# Side-chain requirements at a nanobody interface with an Asgard SCP2 domain

The site on this SCP2 domain-containing protein from the Asgard group mixes acidic, basic and aliphatic side chains. A binder must cover the nonpolar surface without leaving buried polar groups unpaired. All structures and outcomes here come from computation, not from an assay.

Target: MVKIEARFRNFVAKFGGISKKLLDNLGEKAPDFVRMSLKANLQLDDKKYTLILSPEESNFMDGHDPFTEFKVISDEQFWHDVFDGKYTFFGGYTRNLVEIPNFRPNRYKVFFISGMLAMLQSMKVTF

Starting nanobody: DVQLQASGGGSVQAGGSLRLSCVASQNIFEYFILGWYRQVPGSQRERVALIKNDRAHYAGSVEGRFTISRDNAKNSIYLQMNNLKPEDSAVYYCRALSEDDYWGQGTQVTVSS

Here is the predicted structure of the unmutated complex.
């Protein structure tokens, strides 16, 4: 079984590569997501990570960033299911499979991640 | 600190039913993802059923046969297991997951052909 950390690293790599390609080919006509930035503290079971999606730097790092309030808590299987396309990230939230303590002020970050994954999967990107 | 105590396991023939219980040492947790996981020797624990805010989610292999519920007055969650199959044999663990992560000790379920 592929470890979840490897799947997240593939995700950030695919995001960065596709975002650069869209910017290079479409310029100002590229979708808005290629210019957006977000940071999320992820807790998968007892493990803590920081996810960074941005035009200049996308990364998946050990530990939480103390200056980031957007936090996503789940078991590890949740993210495997999302990467497998069994449901979207937001669909997982509505199914009560994930806890997001500060959901409302961060709801657009949730929509962004959820929409990004769905878009990449529609382009047949795998993680 | 929350302590979880799972019980209700046992041996049953295929097609039978069991009801698992998990009692928490403190009041029901509004922000916790509560659930049941199971483990067969040599495998990792797998999700069986989760409940949060009175909404439940089930693994595909148990959907329609198992029902998770909770009773806030008793600080308890339950797993009603119907139409049991030999492949349901495992140690079942209850869990409460939030920023803190609490596990029960487990209860053995054995289903004979």
């Amino acid at each position: 079984m592929v470890k979840i950390e490897a799947r997240f690293r593939n995700f950030v790599a695919k995001f960065g590569g596709i975002s650069k390609k869209l910017l290079d080919n479409l310029g100002e006509k590229a979708p808005d997501f290629v210019r957006m930035s977000l940071k999320a503290n992820l807790q998968l079971d007892d493990k803590k990570y920081t996810l960074i999606l941005s035009p200049e730097e996308s990364n998946f790092m050990d530990g939480h960033d103390p200056f980031t309030e957007f936090k996503v808590i789940s078991d590890e299987q949740f993210w495997h299911d999302v990467f497998d396309g069994k449901y979207t990230f937001f669909g997982g939230y509505t199914r009560n499979l994930v806890e997001i303590p500060n959901f409302r002020p961060n709801r657009y970050k949730v929509f962004f991640i959820s929409g990004m994954l769905a878009m990449l999967q529609s382009m047949k990107v795998t993680f | 600190d929350v302590q979880l105590q799972a019980s209700g396991g046992g041996s049953v023939q295929a097609g039978g039913s069991l009801r698992l219980s998990c009692v928490a040492s403190q009041n029901i947790f509004e922000y916790f993802i509560l659930g049941w996981y199971r483990q067969v020797p040599g495998s990792q624990r797998e999700r069986v059923a989760l409940i949060k805010n009175d909404r439940a989610h089930y693994a595909g292999s148990v959907e329609g046969r198992f029902t998770i519920s909770r009773d806030n007055a008793k600080n308890s969650i339950y797993l009603q297991m119907n139409n049991l199959k030999p492949e349901d044999s495992a140690v079942y663990y209850c869990r409460a997951l939030s920023e803190d992560d609490y596990w029960g000790q487990g209860t053995q379920v054995t289903v004979s052909s």

Numbering is sequential along each chain, not by an antibody scheme. Residues belong to the binder unless marked "target". Each variant is made from and compared with the template, the best design so far.

## 1. I33F+L97K

Adding I33F+L97K should make binding much weaker. In the template, CDR1 I33 rests against target V98 and E99, and CDR3 L97 against target I73 and S74. The variant cannot be placed reliably; added bulk or a charge beside hydrocarbon could be responsible.

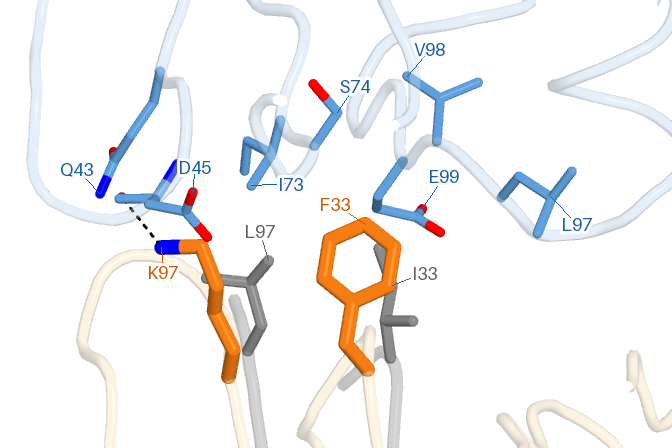
I33F+L97K near target I73, S74, V98 and E99, with old side chains gray, new ones orange and target residues blue. Each close-up shows one of several predicted models, with close polar atoms joined by dashes; the discussion ignores those that don't recur across predictions.

## 2. I33L+K52R+H57N+E99D

Predicted binding after I33L+K52R+H57N+E99D is weaker. The mutations reach all three CDRs and alter two salt bridges, K52 to target E99 and E99 to target K71. Both charges are conserved, but no dependable pose emerges to explain the loss.

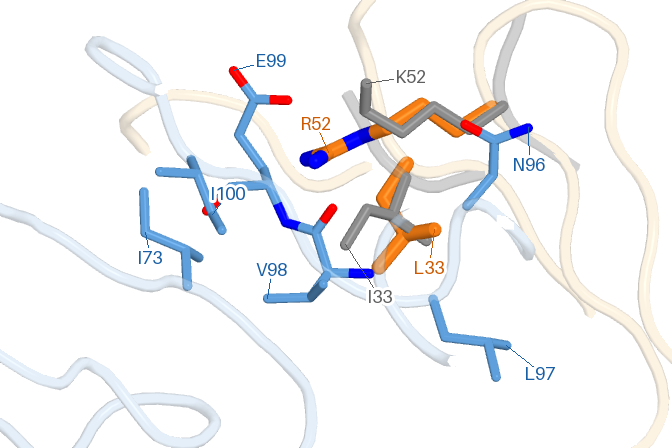
K52R and I33L, laid onto the template's pose, near target N96, V98 and E99.

## 3. Y31N+I33Y+N53L+E99Y

The Y31N+I33Y+N53L+E99Y substitutions sharply reduce predicted affinity. Y31 and N53 only graze the target, whereas I33 and E99 contact it firmly. The complex is uncertain, so crowding at 33 or 99 is only a conjecture.

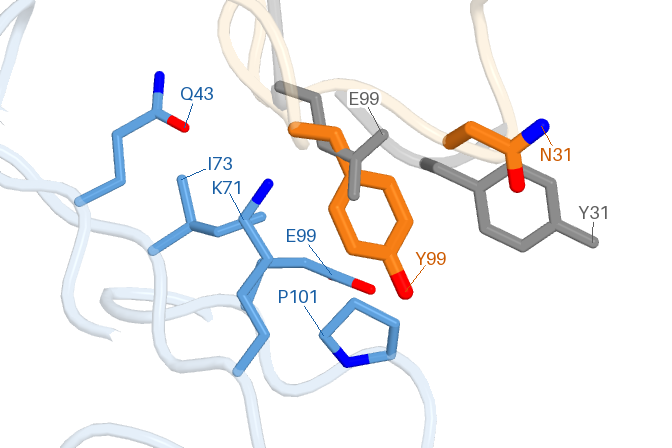
E99Y and Y31N near target Q43, K71 and E99.

## 4. R55G+H57N

Judged against the template, R55G+H57N improves predicted binding. In CDR2, G55 gives up most of the arginine's contact with target N96, while N57 still meets target L97. K52 loses a backbone hydrogen bond to target N96. The contacts do not explain the gain, though smaller residues may ease the loop's fit. This variant becomes the template.

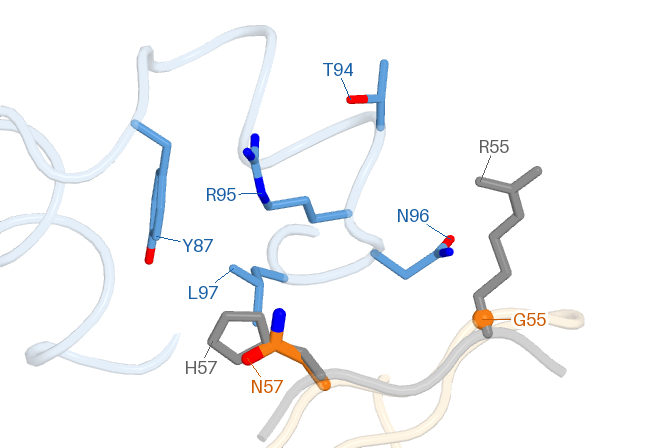
H57N and R55G near target R95, N96 and L97.

## 5. I33Y+N53R

Adding I33Y+N53R should weaken binding greatly, and the binder's placement becomes unclear. N53 is peripheral, just reaching target N96. Tyrosine may be too large for the space I33 fills beside target V98.

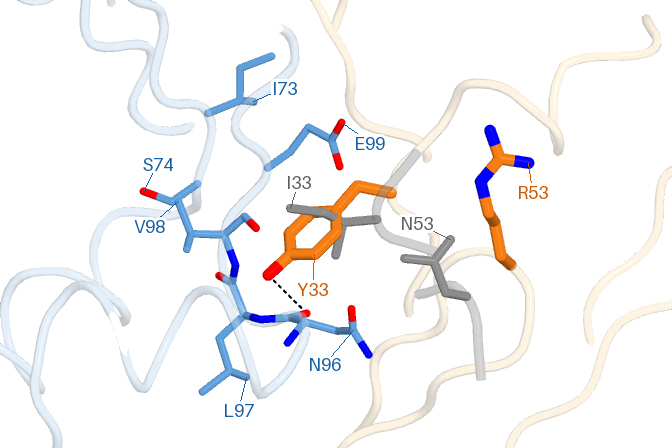
I33Y and N53R near target N96, V98 and E99.

## 6. I33A+N53H+L97F

Modelled binding after I33A+N53H+L97F is far weaker, with no trustworthy geometry. Alanine shortens the side chain facing target V98, and phenylalanine enlarges the one facing target I73. Either could spoil the fit, as could H53.

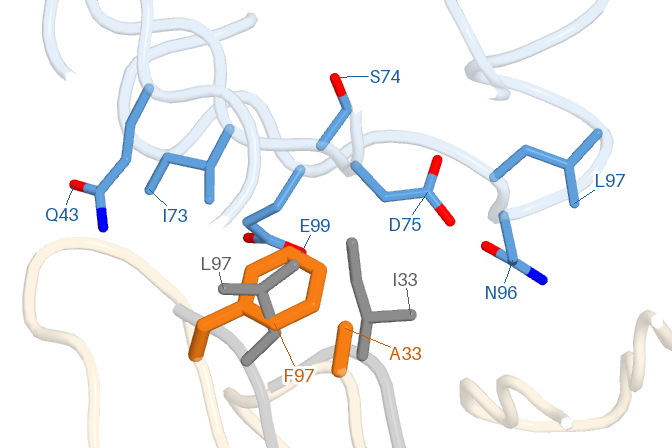
L97F and I33A near target I73, S74 and E99.

## 7. Y31F+S98G+E99D

The Y31F+S98G+E99D substitutions enhance predicted affinity and enter the template. F31 drops the tyrosine's contact with target E99, and G98 preserves the backbone hydrogen bond to target Q43. D99 loses contact with target I73 but keeps the salt bridge to target K71 and adds a backbone hydrogen bond to target K48. L50 now meets target L97. Less bulk may seat CDR3 better, although no mutation is isolated.

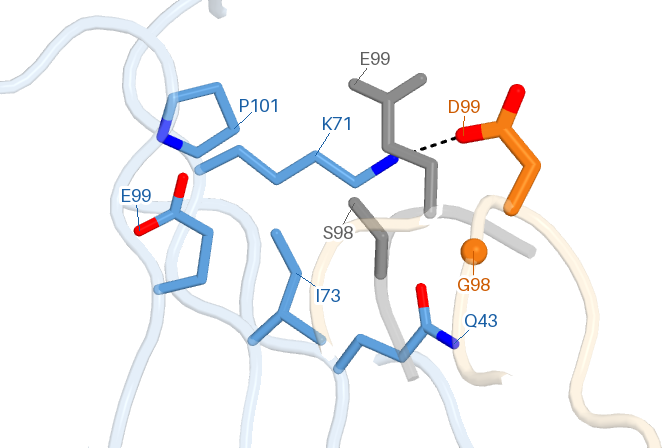
E99D and S98G near target Q43, K71 and I73.

## 8. L97F+G98D+D99E+D101P

Against the template, L97F+G98D+D99E+D101P greatly diminishes predicted binding. F97 still covers target I73 and E99 still pairs with target K71, but positions 98 and 99 lose their backbone hydrogen bonds to target Q43 and K48. Neither removing the D101 charge near target D45 nor a new salt bridge from D100 to target K48 compensates. Backbone pairing may matter more than these charges.

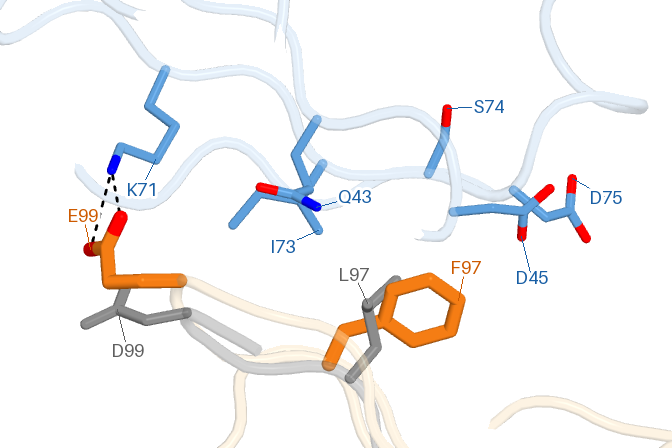
L97F and D99E near target Q43, K71 and I73.

## 9. F32Y+D99Q

Adding F32Y+D99Q should leave binding about the same, so the template stands. Y32 loses the phenylalanine's contacts with target I73, E99 and P101. Q99 forfeits the bonds to target K48 and K71, while L97 gains contact with target D45. The contacts do not explain this tolerance.

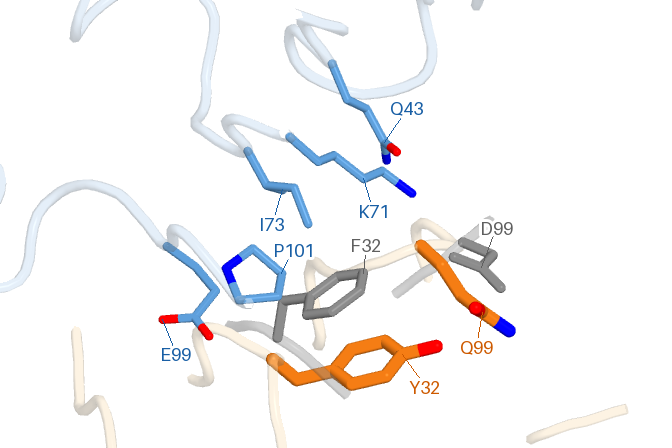
D99Q and F32Y near target K71, I73 and P101.

## 10. F32W+N57K+L97V+D101S

Computed binding after F32W+N57K+L97V+D101S is much weaker, and the arrangement is unresolved. Lysine replaces an asparagine that hydrogen-bonds to the backbone of target R95. Tryptophan may also crowd target P101, and valine may fall short of target I73.

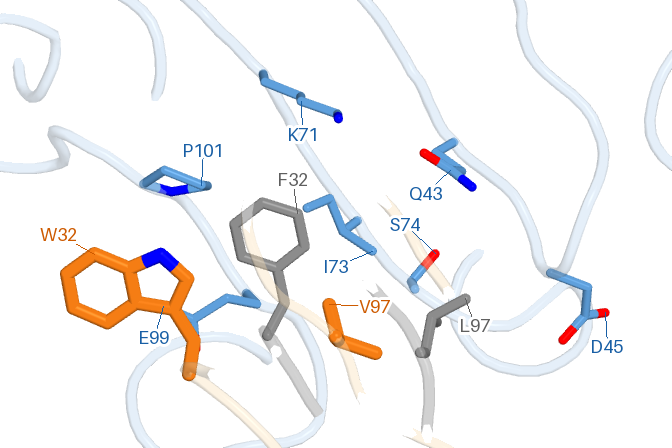
F32W and L97V near target I73, E99 and P101.

## 11. I33L+L97V+G98F+D100T

The I33L+L97V+G98F+D100T substitutions strongly reduce predicted affinity, leaving no credible pose. D100 has no steady partner to lose. Likelier causes are the shortened side chain at 97 and a ring at 98, where the backbone approaches target Q43.

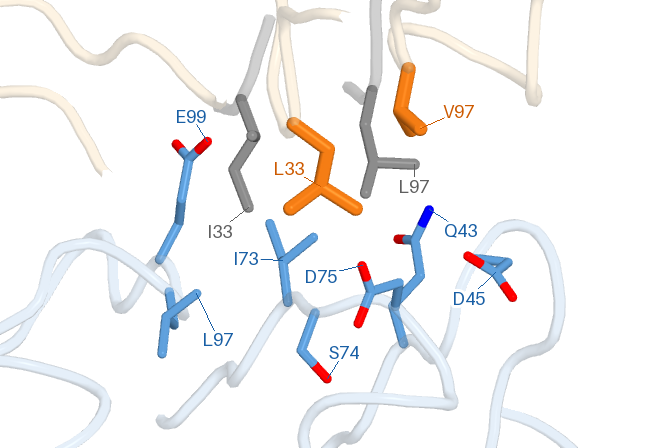
I33L and L97V near target I73, S74 and E99.

## 12. F32Y+K52R+D100N+D101S

Relative to the template, F32Y+K52R+D100N+D101S improves predicted binding and is carried forward. R52 keeps the lysine's salt bridge to target E99 and hydrogen bond to the target V98 backbone. Its broader guanidinium group also hydrogen-bonds to target N96, and the side chain reaches target Y93. Y32 retains the ring's contacts here. N100 makes little contact, S101 removes a negative charge near target D45, and D99 gains a backbone hydrogen bond to target Q43. The richer network and reduced repulsion may both contribute.

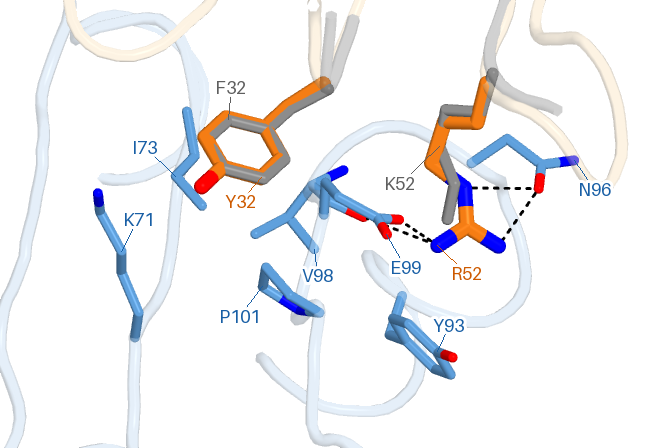
K52R and F32Y near target Y93, N96, E99 and P101.

## 13. A56G+G98S

Adding A56G+G98S should make binding weaker. S98 maintains the backbone hydrogen bond to target Q43, but G56 loses the alanine's to target N96, and N57 also parts from that residue. Glycine may loosen CDR2, a cost that new hydrogen bonds from R52 and S101 apparently fail to offset.

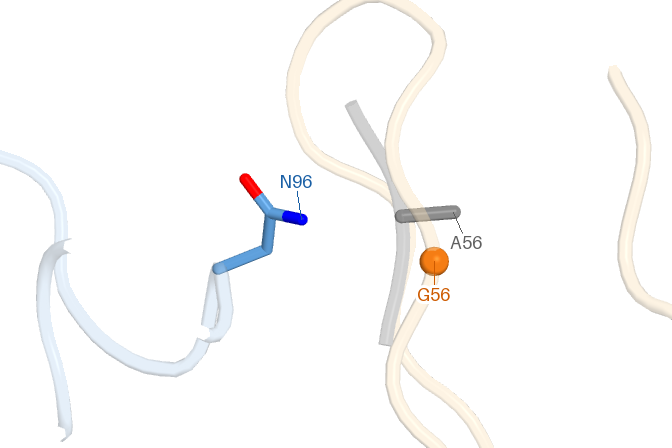
A56G beside target N96.

## 14. R52H+S101T

Predicted binding after R52H+S101T is weaker. H52 hydrogen-bonds to target E99 but loses the salt bridge, the hydrogen bonds to target N96 and V98, and contact with target Y93. Y32 also disengages, although T101 gains a hydrogen bond to the target D45 backbone. Histidine, shorter and mostly neutral, seems a poor substitute for arginine.

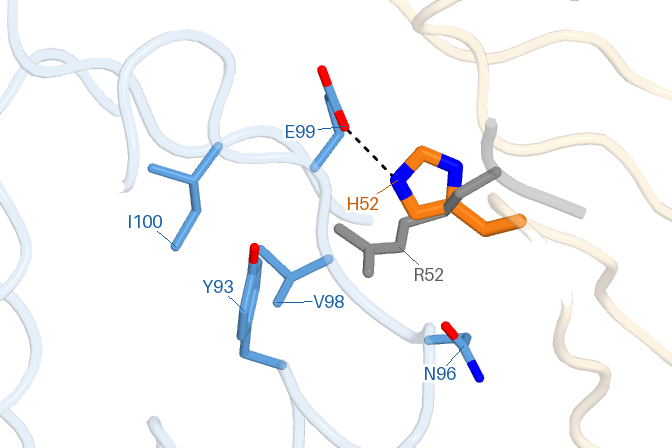
R52H near target Y93, N96, V98 and E99.

## 15. G55R+G98S+N100D

The G55R+G98S+N100D substitutions reduce predicted affinity. R55 regains contact with target N96, S98 keeps its backbone bond, and D100 pairs with target K48. However, A56 loses its hydrogen bond to target N96 and N57 its contact there. Variant 13 shares these losses and G98S, so the cause could lie in either loop.

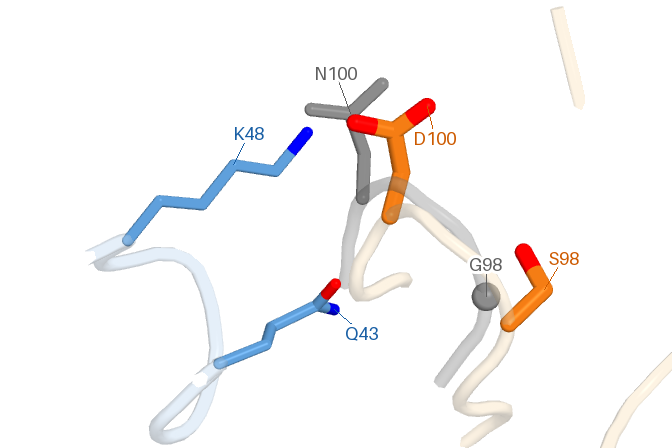
G98S and N100D near target Q43 and K48.

## 16. I33L+N100D+S101G

Compared with the template, I33L+N100D+S101G makes little difference to predicted binding and is not retained. L33 trades target V98 for target I73, and G101 largely leaves target D46. New salt bridges, D100 to target K48 and R95 to target D46, may balance the loss of D99's backbone bond to target Q43. Leucine can evidently be accommodated at 33.

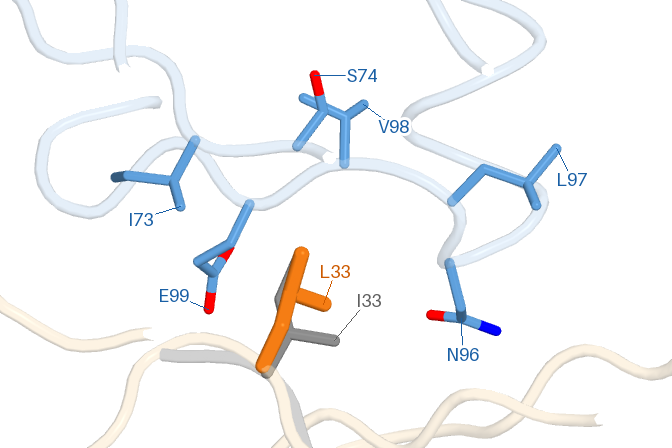
I33L near target I73, V98 and E99.

## 17. L50I+L97T+D99S

Adding L50I+L97T+D99S should weaken binding. I50 still meets target L97, but the small, polar T97 retains little of leucine's contact with target D45, I73 and S74. S99 keeps both backbone hydrogen bonds while losing the salt bridge to target K71. Variant 9 tolerates losing that bridge, which points tentatively to position 97.

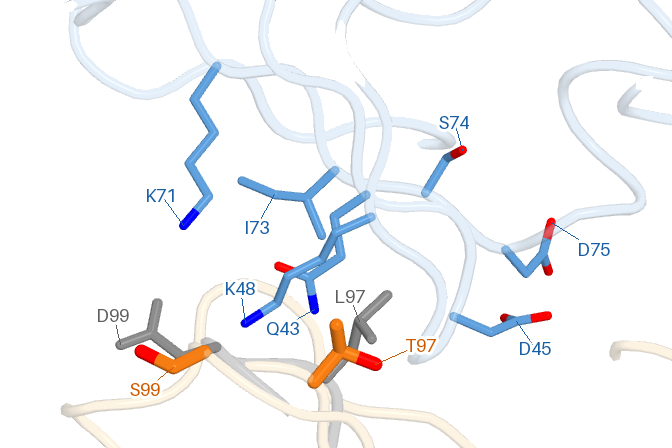
L97T and D99S near target D45, K71, I73 and S74.

## 18. I33T+N57S+S101N

Modelled binding after I33T+N57S+S101N is far weaker, with no reliable pose. Threonine offers target V98 less hydrocarbon, serine may not reach the target R95 backbone, and asparagine adds bulk beside target D46. Their effects cannot be separated.

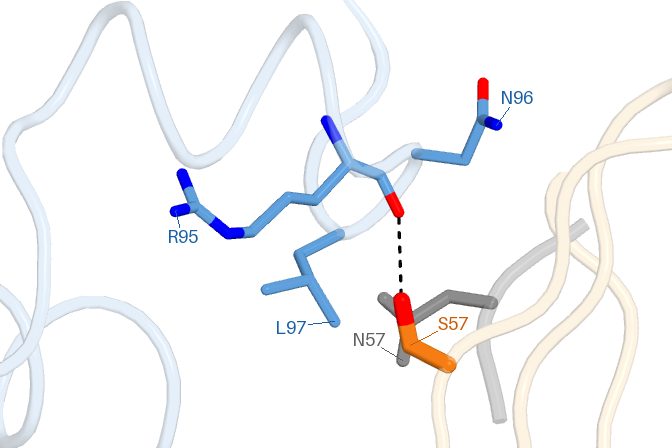
N57S near target R95, N96 and L97.

## The final design

Variant 12 is the best overall, with a confidently modelled interface and far stronger predicted binding than the start. It carries Y31F+F32Y+K52R+R55G+H57N+S98G+E99D+D100N+D101S.

Final sequence: DVQLQASGGGSVQAGGSLRLSCVASQNIFEFYILGWYRQVPGSQRERVALIRNDGANYAGSVEGRFTISRDNAKNSIYLQMNNLKPEDSAVYYCRALGDNSYWGQGTQVTVSS

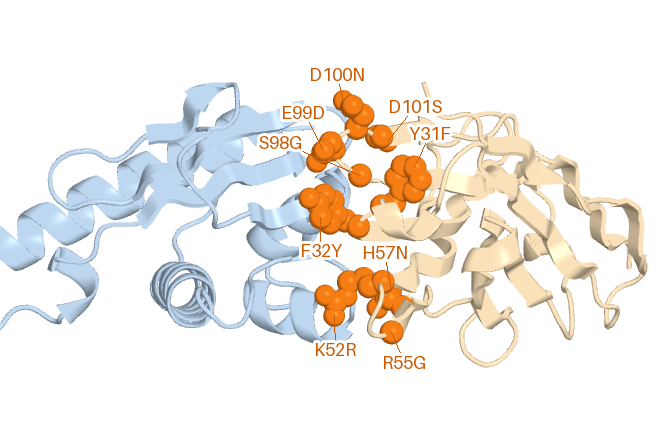
The final complex, with the target pale blue, the binder pale orange and side chains that differ from the start as orange spheres.

## What the predictions favor

Because mutations come in groups, these preferences are inferences. The nonpolar surface around target I73, V98 and P101 favors leucine at 97, isoleucine or leucine at 33, and phenylalanine or tyrosine at 32. Every variant replacing L97 fares worse, as does every one with an aromatic or small residue at 33.

The loop spanning target R95 to E99 favors arginine at 52 for charge pairing and hydrogen bonding, supported by G55, A56 and N57. In CDR3, G98 and D99 suit backbone pairing with target Q43 and K48, and a small, neutral residue at 101 suits the neighborhood of target D45 and D46. The unmutated Y37 and R47 engage target D75, while R95 pairs with target D45.

The predictions discourage bulk at 98 and changes that pull CDR2 away from target N96. An extra salt bridge is not enough in itself: the one from D100 to target K48 never accompanies an improvement.